A nanobody against a TPR repeat protein

The starting design is a nanobody (VHH) of 121 residues that sits against the helices and connecting loops of a tetratricopeptide repeat (TPR) protein. All structures here are predicted, and every effect on binding is a computed judgment of the modelled interface, not a measurement.

Target sequence, possibly one domain of the protein: MPNPSVASLLEQGHNQLDRGEYQAALQIFQQAVVLEPQNPQVSYGLGLTCYHLEQYQESIGYLNQALRIKPNYILALVRRGLAYQKIDQAQQAQADLDRAIALTPQDSEDWQGKGIALDELQRYEEAVASYDQAIEFKPDDDKAWNSRGYDYPDMAVSQSTVQW

Starting nanobody: QVQLQESGGGLVQAGGSLRLSCAASGRTSGILAMGWFRQAPGTEREFVAAILWRRGSTYYADSVKGRFTISIDKAKNTVYLQMNSLKPEDTAVYYCAARVLGRSGRIRSYWGQGTQVTVSS

Structure prediction before any mutation:
């Protein structure tokens, strides 16, 4: 099981990435790697952060580590493929993206990664379908948006709320 | 970060119409879907309508089908809810929501502050 400190650091690092605070995210993931160096999510977080810092060689290095630990890590394949494109390694980029879409998604992050890969390969209808799976949204089922029983912090709601 | 701002609420007589707008600002490039929810006092928040951003597919709660229409203007990052044949039962605070793909690769939900719709009999 992951160390609870690492789980908290992973959440903090991803929050900083979403805020565009890439240097702060880097420091957080660097703390996490000290605690769990064999956690592929930590190596992925470092690779993703380096990618956003435009440090593509470093990004590839960390994503290689994530893929050594977890060879079927769809998000890591997709990000490594995108990083390869940034350094004009088209054959390696294509190979990573093709492998990412060939793997069977097992969770929301996998579906999101598949969507990104399909977008990059200009397979837009398939990308849309993958993103729809990532948000667990069914076209004909409005109950896929149903309440999960929790409020978001900036809204006044009852005891139940949509998972959004 | 994405911010959502609703507008267009107000007081209207039963049978009347209103159009709600919700403009998204900030990092809007990752928007996957937008929708509307509502909450009347003493009730749970309920789904009203949603639209998938790229595909344009629309979804409606049974209680509003045929009366409400959701639409988008991608250039303005805005979703609309046209509400026709309004009933007193439609009285609620209406909230805009968005599902957004973040830079972290995580899907995040953002909510507006809400706009009051009051339908008098």
């Amino acid at each position: 099981m992951p160390n609870p400190s690492v789980a908290s650091l992973l959440e903090q690092g991803h929050n900083q990435l979403d805020r565009g605070e890439y240097q702060a995210a880097l420091q957080i993931f660097q703390q996490a790697v000290v605690l769990e160096p064999q956690n592929p999510q930590v190596s992925y977080g470092l690779g993703l952060t380096c990618y956003h810092l435009e440090q593509y060689q470093e990004s590839i290095g960390y994503l290689n580590q994530a893929l050594r630990i977890k060879p079927n890590y769809i998000l890591a394949l997709v990000r490594r493929g995108l990083a390869y494109q940034k350094i004009d390694q088209a054959q390696q980029a294509q190979a990573d993206l093709d492998r990412a879409i060939a793997l069977t998604p097992q969770d929301s992050e996998d579906w999101q990664g598949k969507g990104i890969a399909l977008d990059e390969l200009q397979r837009y209808e398939e990308a849309v379908a993958s993103y729809d799976q990532a948000i667990e949204f069914k076209p004909d089922d409005d109950k896929a948006w149903n309440s999960r029983g929790y409020d978001y912090p900036d809204m006044a709601v009852s005891q139940s709320t949509v998972q959004w | 970060q994405v911010q959502l701002q609703e507008s267009g609420g107000g007081l209207v007589q039963a049978g009347g119409s209103l159009r709600l707008s919700c403009a998204a600002s900030g990092r809007t490039s990752g928007i996957l879907a937008m929708g509307w929810f509502r909450q009347a006092p003493g009730t749970e928040r309920e789904f009203v309508a949603a639209i998938l951003w790229r595909r344009g597919s629309t979804y409606y709660a049974d209680s509003v089908k045929g009366r409400f229409t959701i639409s988008i203007d991608k250039a303005k990052n805005t979703v609309y809810l046209q509400m026709n044949s309004l009933k007193p039962e439609d009285t609620a605070v209406y909230y805009c929501a968005a599902r957004v793909l973040g830079r972290s690769g995580r899907i995040r939900s953002y909510w507006g502050q809400g706009t009051q719709v009051t339908v008098s009999s």

Numbering is sequential along each chain and follows no antibody scheme. The binder's third hypervariable loop, CDR3, spans two regions of the target. Its Arg103, Ser104, Arg106 and Arg108 gather around target His14, Asn15 and Asp18, while its Leu101 and Ile107 reach target Tyr131, Ala134 and Ile135. In CDR2, Arg54 and Arg55 pair with target Asp119 and Asp132, and the framework residues Phe37 and Phe47 rest on target Trp145. Each mutant is made from, and compared with, the best design so far, called the template.

Mutant 1. A50Q puts a longer, polar side chain in CDR2, where alanine lies against target Phe137 and Trp145. Against the template, the mutant ties on predicted affinity. Gln50 keeps both aromatic contacts and adds a hydrogen bond to Trp145. As the binder shifts, CDR3 gains contacts and binder Tyr59 leaves target Phe137. The cost of burying an amide may offset the gains, and the edit is not kept.

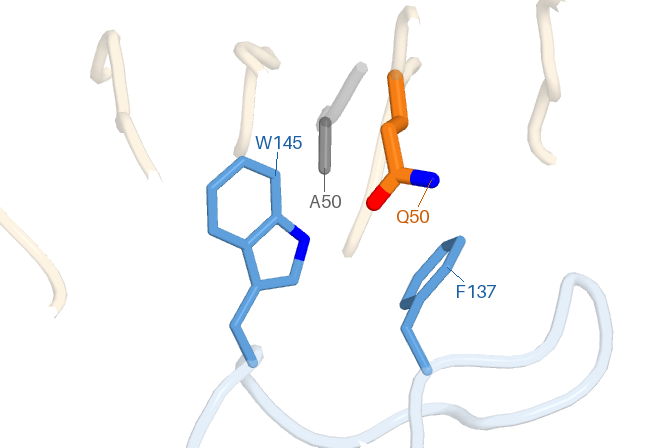
A50Q beside target Phe137 and Trp145, with the old side chain gray, the new one orange and target residues blue. In every panel, a dashed line is a polar contact in that particular model; some don't hold up in repeat predictions, and the text doesn't count them.

Mutant 2. I107N replaces the CDR3 isoleucine that rests on target Ala134 and Ile135. In this mutant, the modelled association is weaker than in the template. No reliable placement emerges, so the new contacts are unknown. An amide is probably a poor partner for two aliphatic side chains, and Ile107 stays.

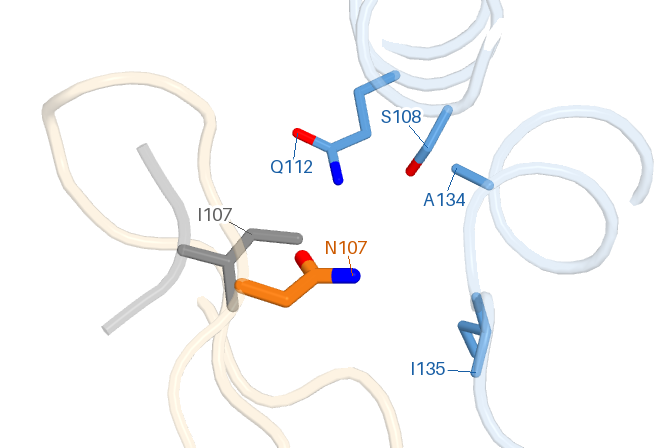
I107N with target Ser108, Gln112, Ala134 and Ile135.

Mutant 3. R55S shortens the CDR2 arginine that lies along target Val128 and forms a salt bridge with target Asp132. The mutant shows essentially unchanged predicted binding and is set aside. In an adjusted pose, Ser55 hydrogen-bonds to Asp132. A small polar contact can apparently stand in for the ion pair here.

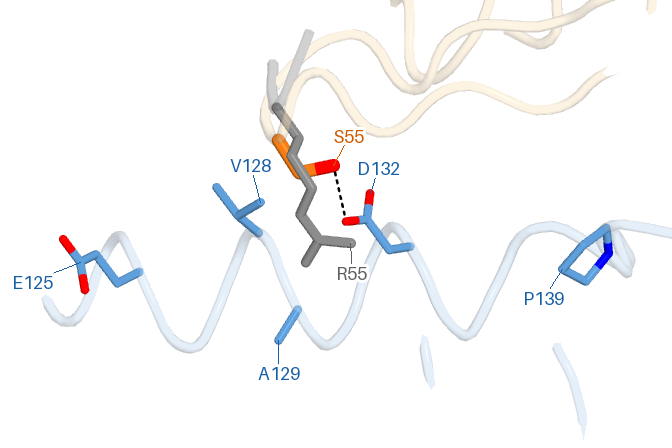
R55S with target Glu125, Val128 and Asp132.

Mutant 4. R108Y introduces an aromatic ring in CDR3, where arginine hydrogen-bonds to target Asn15 and pairs with target Asp18. Here the edit lowers predicted binding, and the template stands. The modelled complex is too uncertain for its contacts to be read, but a rigid ring may fit this polar site less readily than a flexible chain.

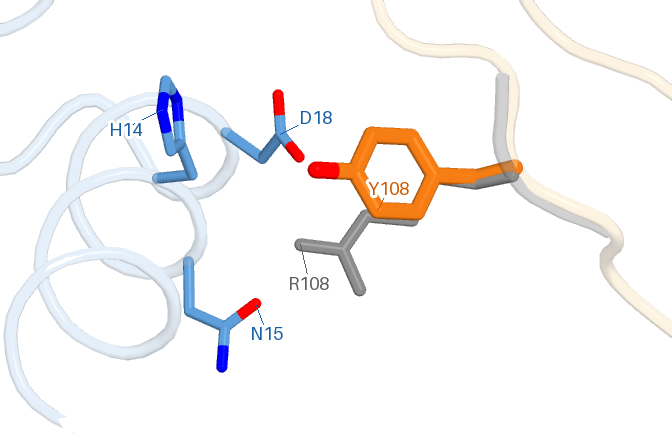
R108Y laid onto the template's pose, near target His14, Asn15 and Asp18.

Mutant 5. R55Y returns to the binder arginine that meets target Val128 and Asp132. The computed consequence is weakened binding, and Arg55 is retained. The mutant has no dependable docking geometry. Since serine is tolerated, loss of charge alone is an unlikely cause, and the bulk or shape of the ring is more plausible.

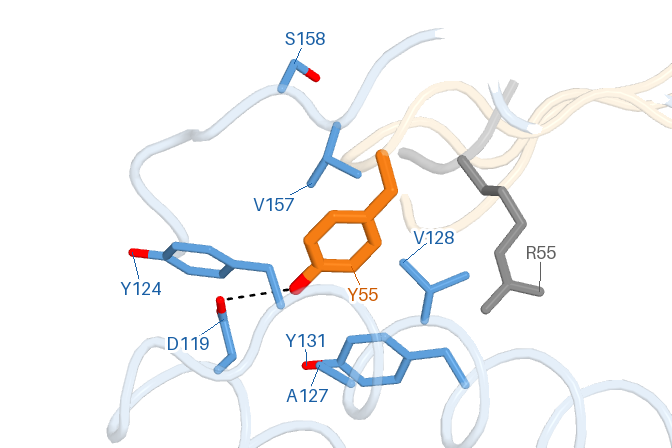
R55Y with target Asp119, Tyr124, Val128 and Tyr131.

Mutant 6. G102L adds a branched side chain to a CDR3 glycine that only grazes target Asp18. The edit seems to hurt binding in the prediction and is dropped. The binder's position becomes uncertain, so no contact explains the loss. Leucine may crowd the aspartate, or the loop may need glycine's backbone freedom.

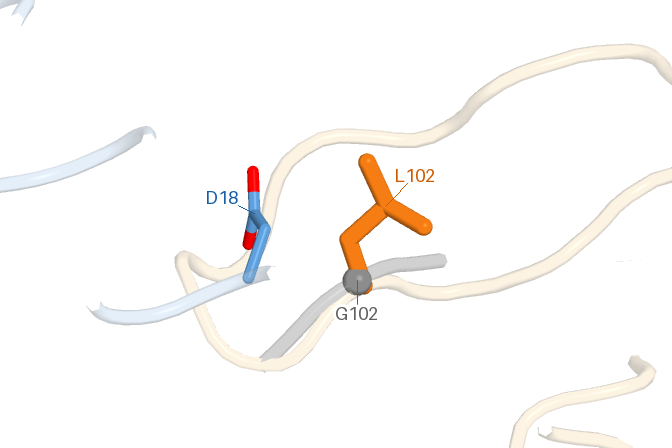
G102L beside target Asp18.

Mutant 7. G105D places a carboxylate on another CDR3 glycine, which has only marginal contact with target Gln112. Against the template, the mutant wins on predicted affinity by a wide margin. The binder resettles, and Asp105 forms a salt bridge with target Arg79, hydrogen-bonds to target Tyr44 and nestles against target Leu48, Leu75 and Ile116. It appears to fill an unused pocket whose polar groups complement a short acid. G105D enters the template.

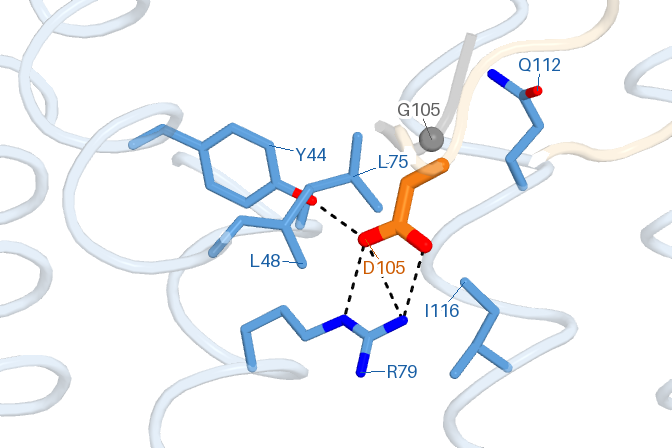
G105D among target Tyr44, Leu48, Leu75, Arg79, Gln112 and Ile116.

Mutant 8. R103L removes a charge from CDR3. In the template, the arginine side chain lies against target Tyr22 and hydrogen-bonds to it and to the backbone of target Asp18, while its own backbone bonds to target Asp18 and His52. In this mutant, the predicted association is stronger than in the template. Leu103 keeps its backbone bonds and sits against Tyr22 and His52. The pose moves, bringing binder Ala33 to target Trp145 and binder Arg45 to the backbone of target Ala156. A compact nonpolar group probably suits the two rings better, although the distant contacts may contribute. R103L is carried forward.

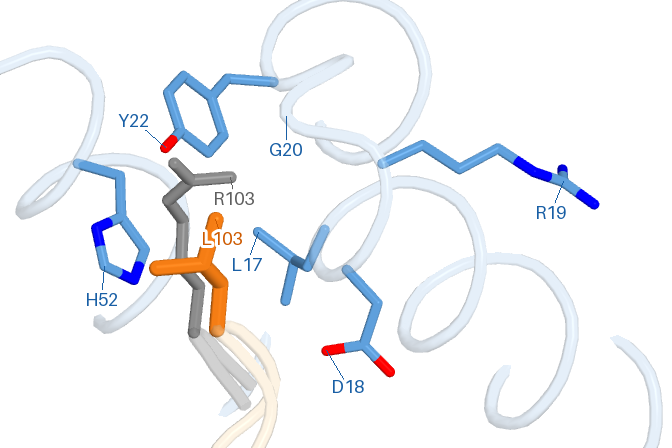
R103L with target Asp18, Tyr22 and His52.

Mutant 9. G35R installs a long, basic side chain in CDR1, where glycine scarcely reaches target Trp145. The mutant shows about the same computed binding. Arg35 finds target Trp164, but in the shifted complex binder Ala33 and Arg99 leave Trp145, and binder Arg45 loses its bond to target Ala156. Gain and losses may cancel, and Gly35 remains.

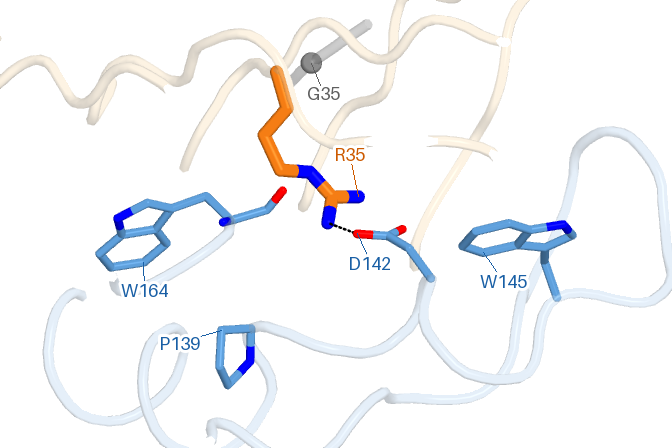
G35R with target Pro139, Asp142, Trp145 and Trp164.

Mutant 10. L52K changes a CDR2 leucine that, in the current template, lies against target Asp132. Here the edit raises predicted binding. Lys52 keeps that contact, adds a salt bridge to the aspartate and touches target Phe137, although binder Arg45 lets go of target Ala156 as the pose adjusts. Lysine likely serves both neighbors, offering a charge to the acid and methylene groups to the ring. L52K joins the template.

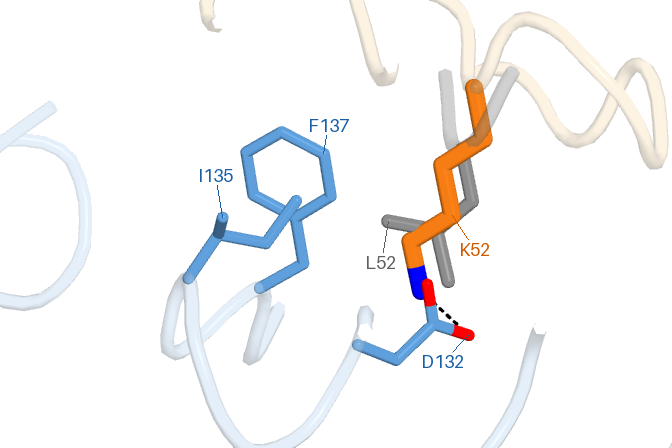
L52K with target Asp132, Ile135 and Phe137.

Mutant 11. S104N enlarges a CDR3 serine that fits against target His14 and Leu17 and bonds to target Asp18 through both backbone and hydroxyl. The predicted consequence is greatly weakened binding. Asn104 still touches these residues and bonds to the His14 backbone, but no longer hydrogen-bonds to Asp18. Nearby, binder Leu103 moves from target Tyr22 to Asp18, binder Arg108 loses target Asn15, and binder Tyr110 gains a bond to Asp18. The site seems to need serine's small size and exact geometry, and Ser104 stays.

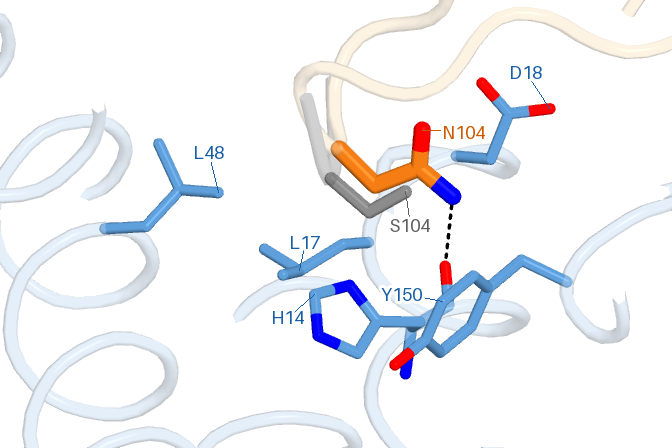
S104N with target His14, Leu17 and Asp18.

Mutant 12. D105W puts an indole in place of the binder aspartate that engages target Tyr44, Arg79 and their aliphatic neighbors. The edit seems to hurt modelled binding severely and is discarded. Trp105 lies against target Leu75, Val78, Arg79, Leu82 and Ile116, with neither the hydrogen bond nor the salt bridge. The displaced binder also loses the contacts of its Gln1, Leu101 and Arg106 with target Arg19, Tyr131 and Glu109, respectively. Added nonpolar surface apparently cannot replace the polar fit.

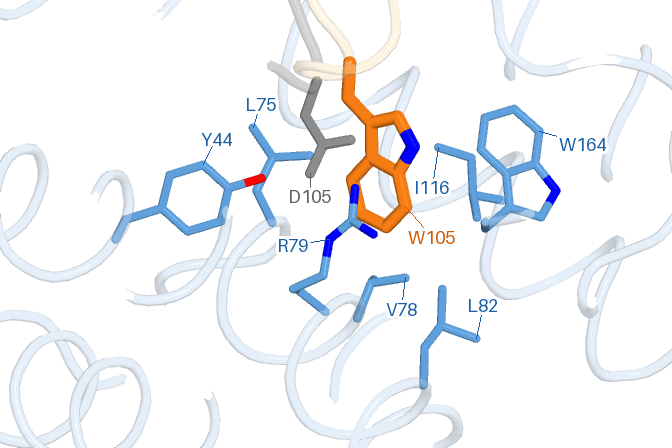
D105W with target Tyr44, Leu75, Val78, Arg79, Leu82 and Ile116.

Mutant 13. R108N substitutes a short, neutral amide for the binder arginine that holds target Asn15 and Asp18. Against the template, the mutant ties on computed affinity and is not adopted. Asn108 hydrogen-bonds to Asp18, while binder Arg106 leaves target Glu109 and takes over the bond to Asn15. The charge at 108 thus appears dispensable when these polar partners remain satisfied.

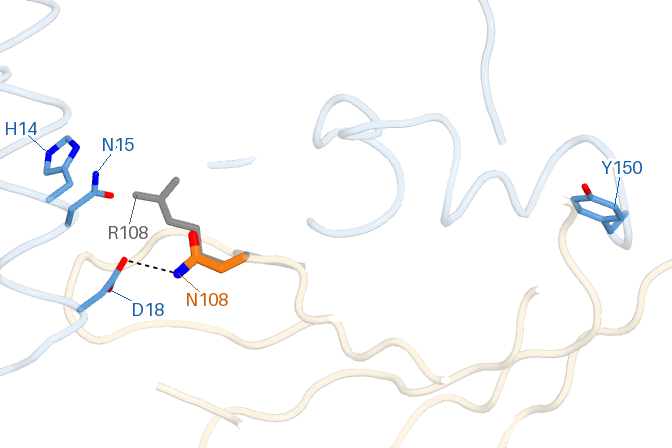
R108N with target His14, Asn15, Asp18 and Tyr150.

Mutant 14. S109N alters a CDR3 serine that merely brushes target Asp151. In this mutant, the association is predicted to be about as strong as in the template. After a shift in pose, Asn109 makes only glancing contact with target Tyr152. Neither side chain seems engaged enough to matter, and the template is unchanged.

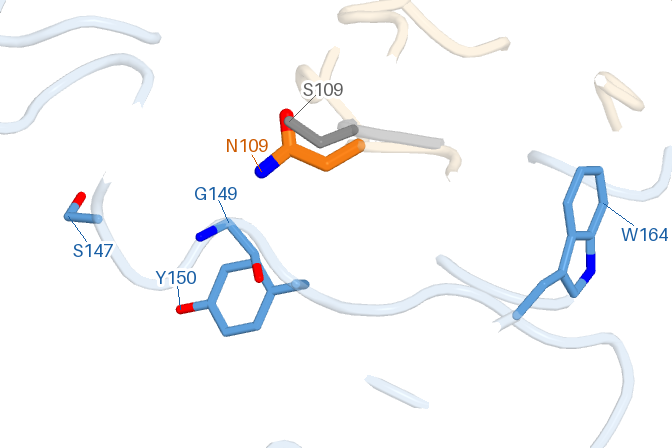
S109N with target Ser147, Gly149, Tyr150 and Trp164.

Mutant 15. D105S trades the binder carboxylate held by target Tyr44 and Arg79 for a small hydroxyl. The mutant shows sharply reduced predicted binding. Ser105 hydrogen-bonds to Arg79, but the salt bridge, the bond to Tyr44 and the packing against target Leu48, Leu75 and Ile116 are gone. Together with glycine and tryptophan, serine suggests that this pocket rewards charge and fit in combination. Asp105 is retained.

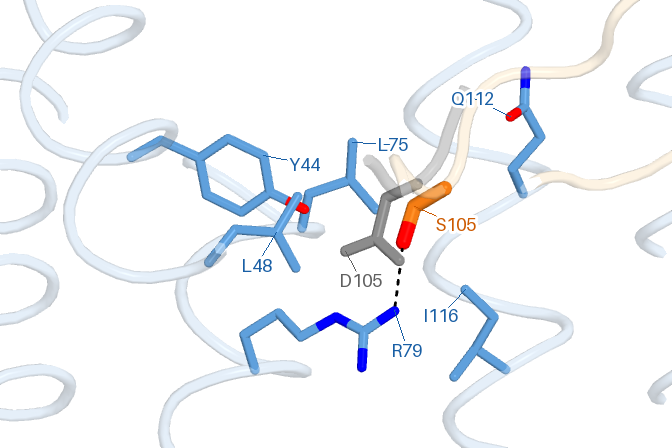
D105S among target Tyr44, Leu48, Leu75, Arg79 and Ile116.

Mutant 16. R108K exchanges one base for another at the binder position facing target Asn15 and Asp18. Here the edit keeps predicted binding steady. Although the pose shifts, Lys108 reproduces the hydrogen bond and the salt bridge and also lies against Asp18. The guanidinium group appears to offer nothing unique, but with no gain the template keeps arginine.

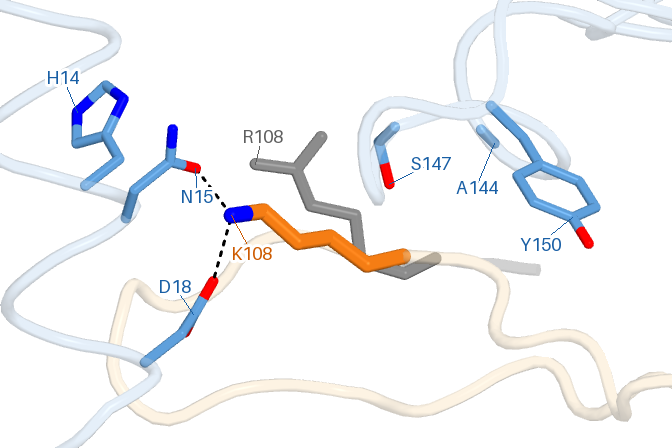
R108K with target His14, Asn15 and Asp18.

Mutant 17. L101G removes the CDR3 side chain that lies against target Ile116 and Tyr131. The computed consequence is much weaker binding, and Leu101 stays. Gly101 hardly reaches target Gln112, and the backbone of binder Ile107 loses its hydrogen bond to that glutamine as the pose changes. The leucine probably both covers a hydrophobic patch and steadies the loop.

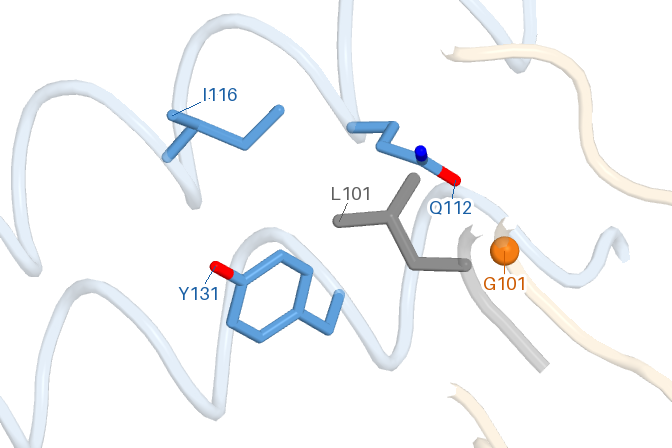
L101G with target Gln112, Ile116 and Tyr131.

The best design overall is L52K/R103L/G105D. It is predicted to bind far better than the starting nanobody, and its interface is modelled with moderate confidence.

Final sequence: QVQLQESGGGLVQAGGSLRLSCAASGRTSGILAMGWFRQAPGTEREFVAAIKWRRGSTYYADSVKGRFTISIDKAKNTVYLQMNSLKPEDTAVYYCAARVLGLSDRIRSYWGQGTQVTVSS

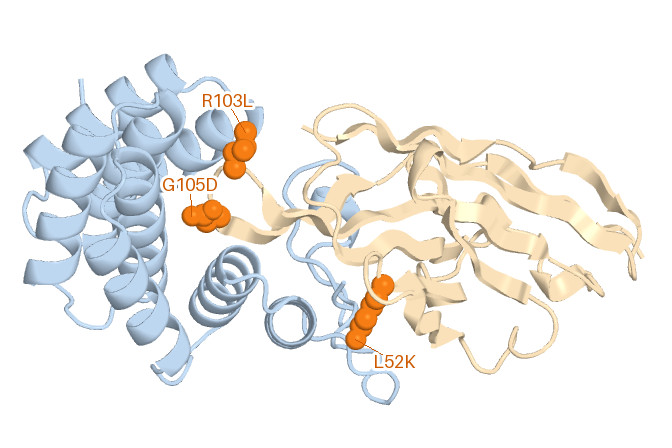
The whole final complex, with the target pale blue, the binder pale orange and the side chains changed by L52K/R103L/G105D as orange spheres.

For this target, the predictions favor an interface carried mainly by CDR3. They call for a short acid at binder position 105, facing target Tyr44 and Arg79, and a small hydroxyl at 104, facing target Asp18. Aliphatic side chains are preferred at 101 against target Ile116 and Tyr131, at 103 against target Tyr22 and His52, and at 107 against target Ala134 and Ile135. In CDR2, lysine at 52 suits the adjacent acid and ring of target Asp132 and Phe137.

Binder positions 55 and 108 accept the nonaromatic polar replacements tried, and the edits at 35, 50 and 109 bring no predicted benefit, even where they add a contact. The predictions disfavor tyrosine at 55 or 108, leucine in place of Gly102, asparagine at 104 or 107, removal of the side chain at 101, and either a small neutral or a bulky aromatic substitute for Asp105.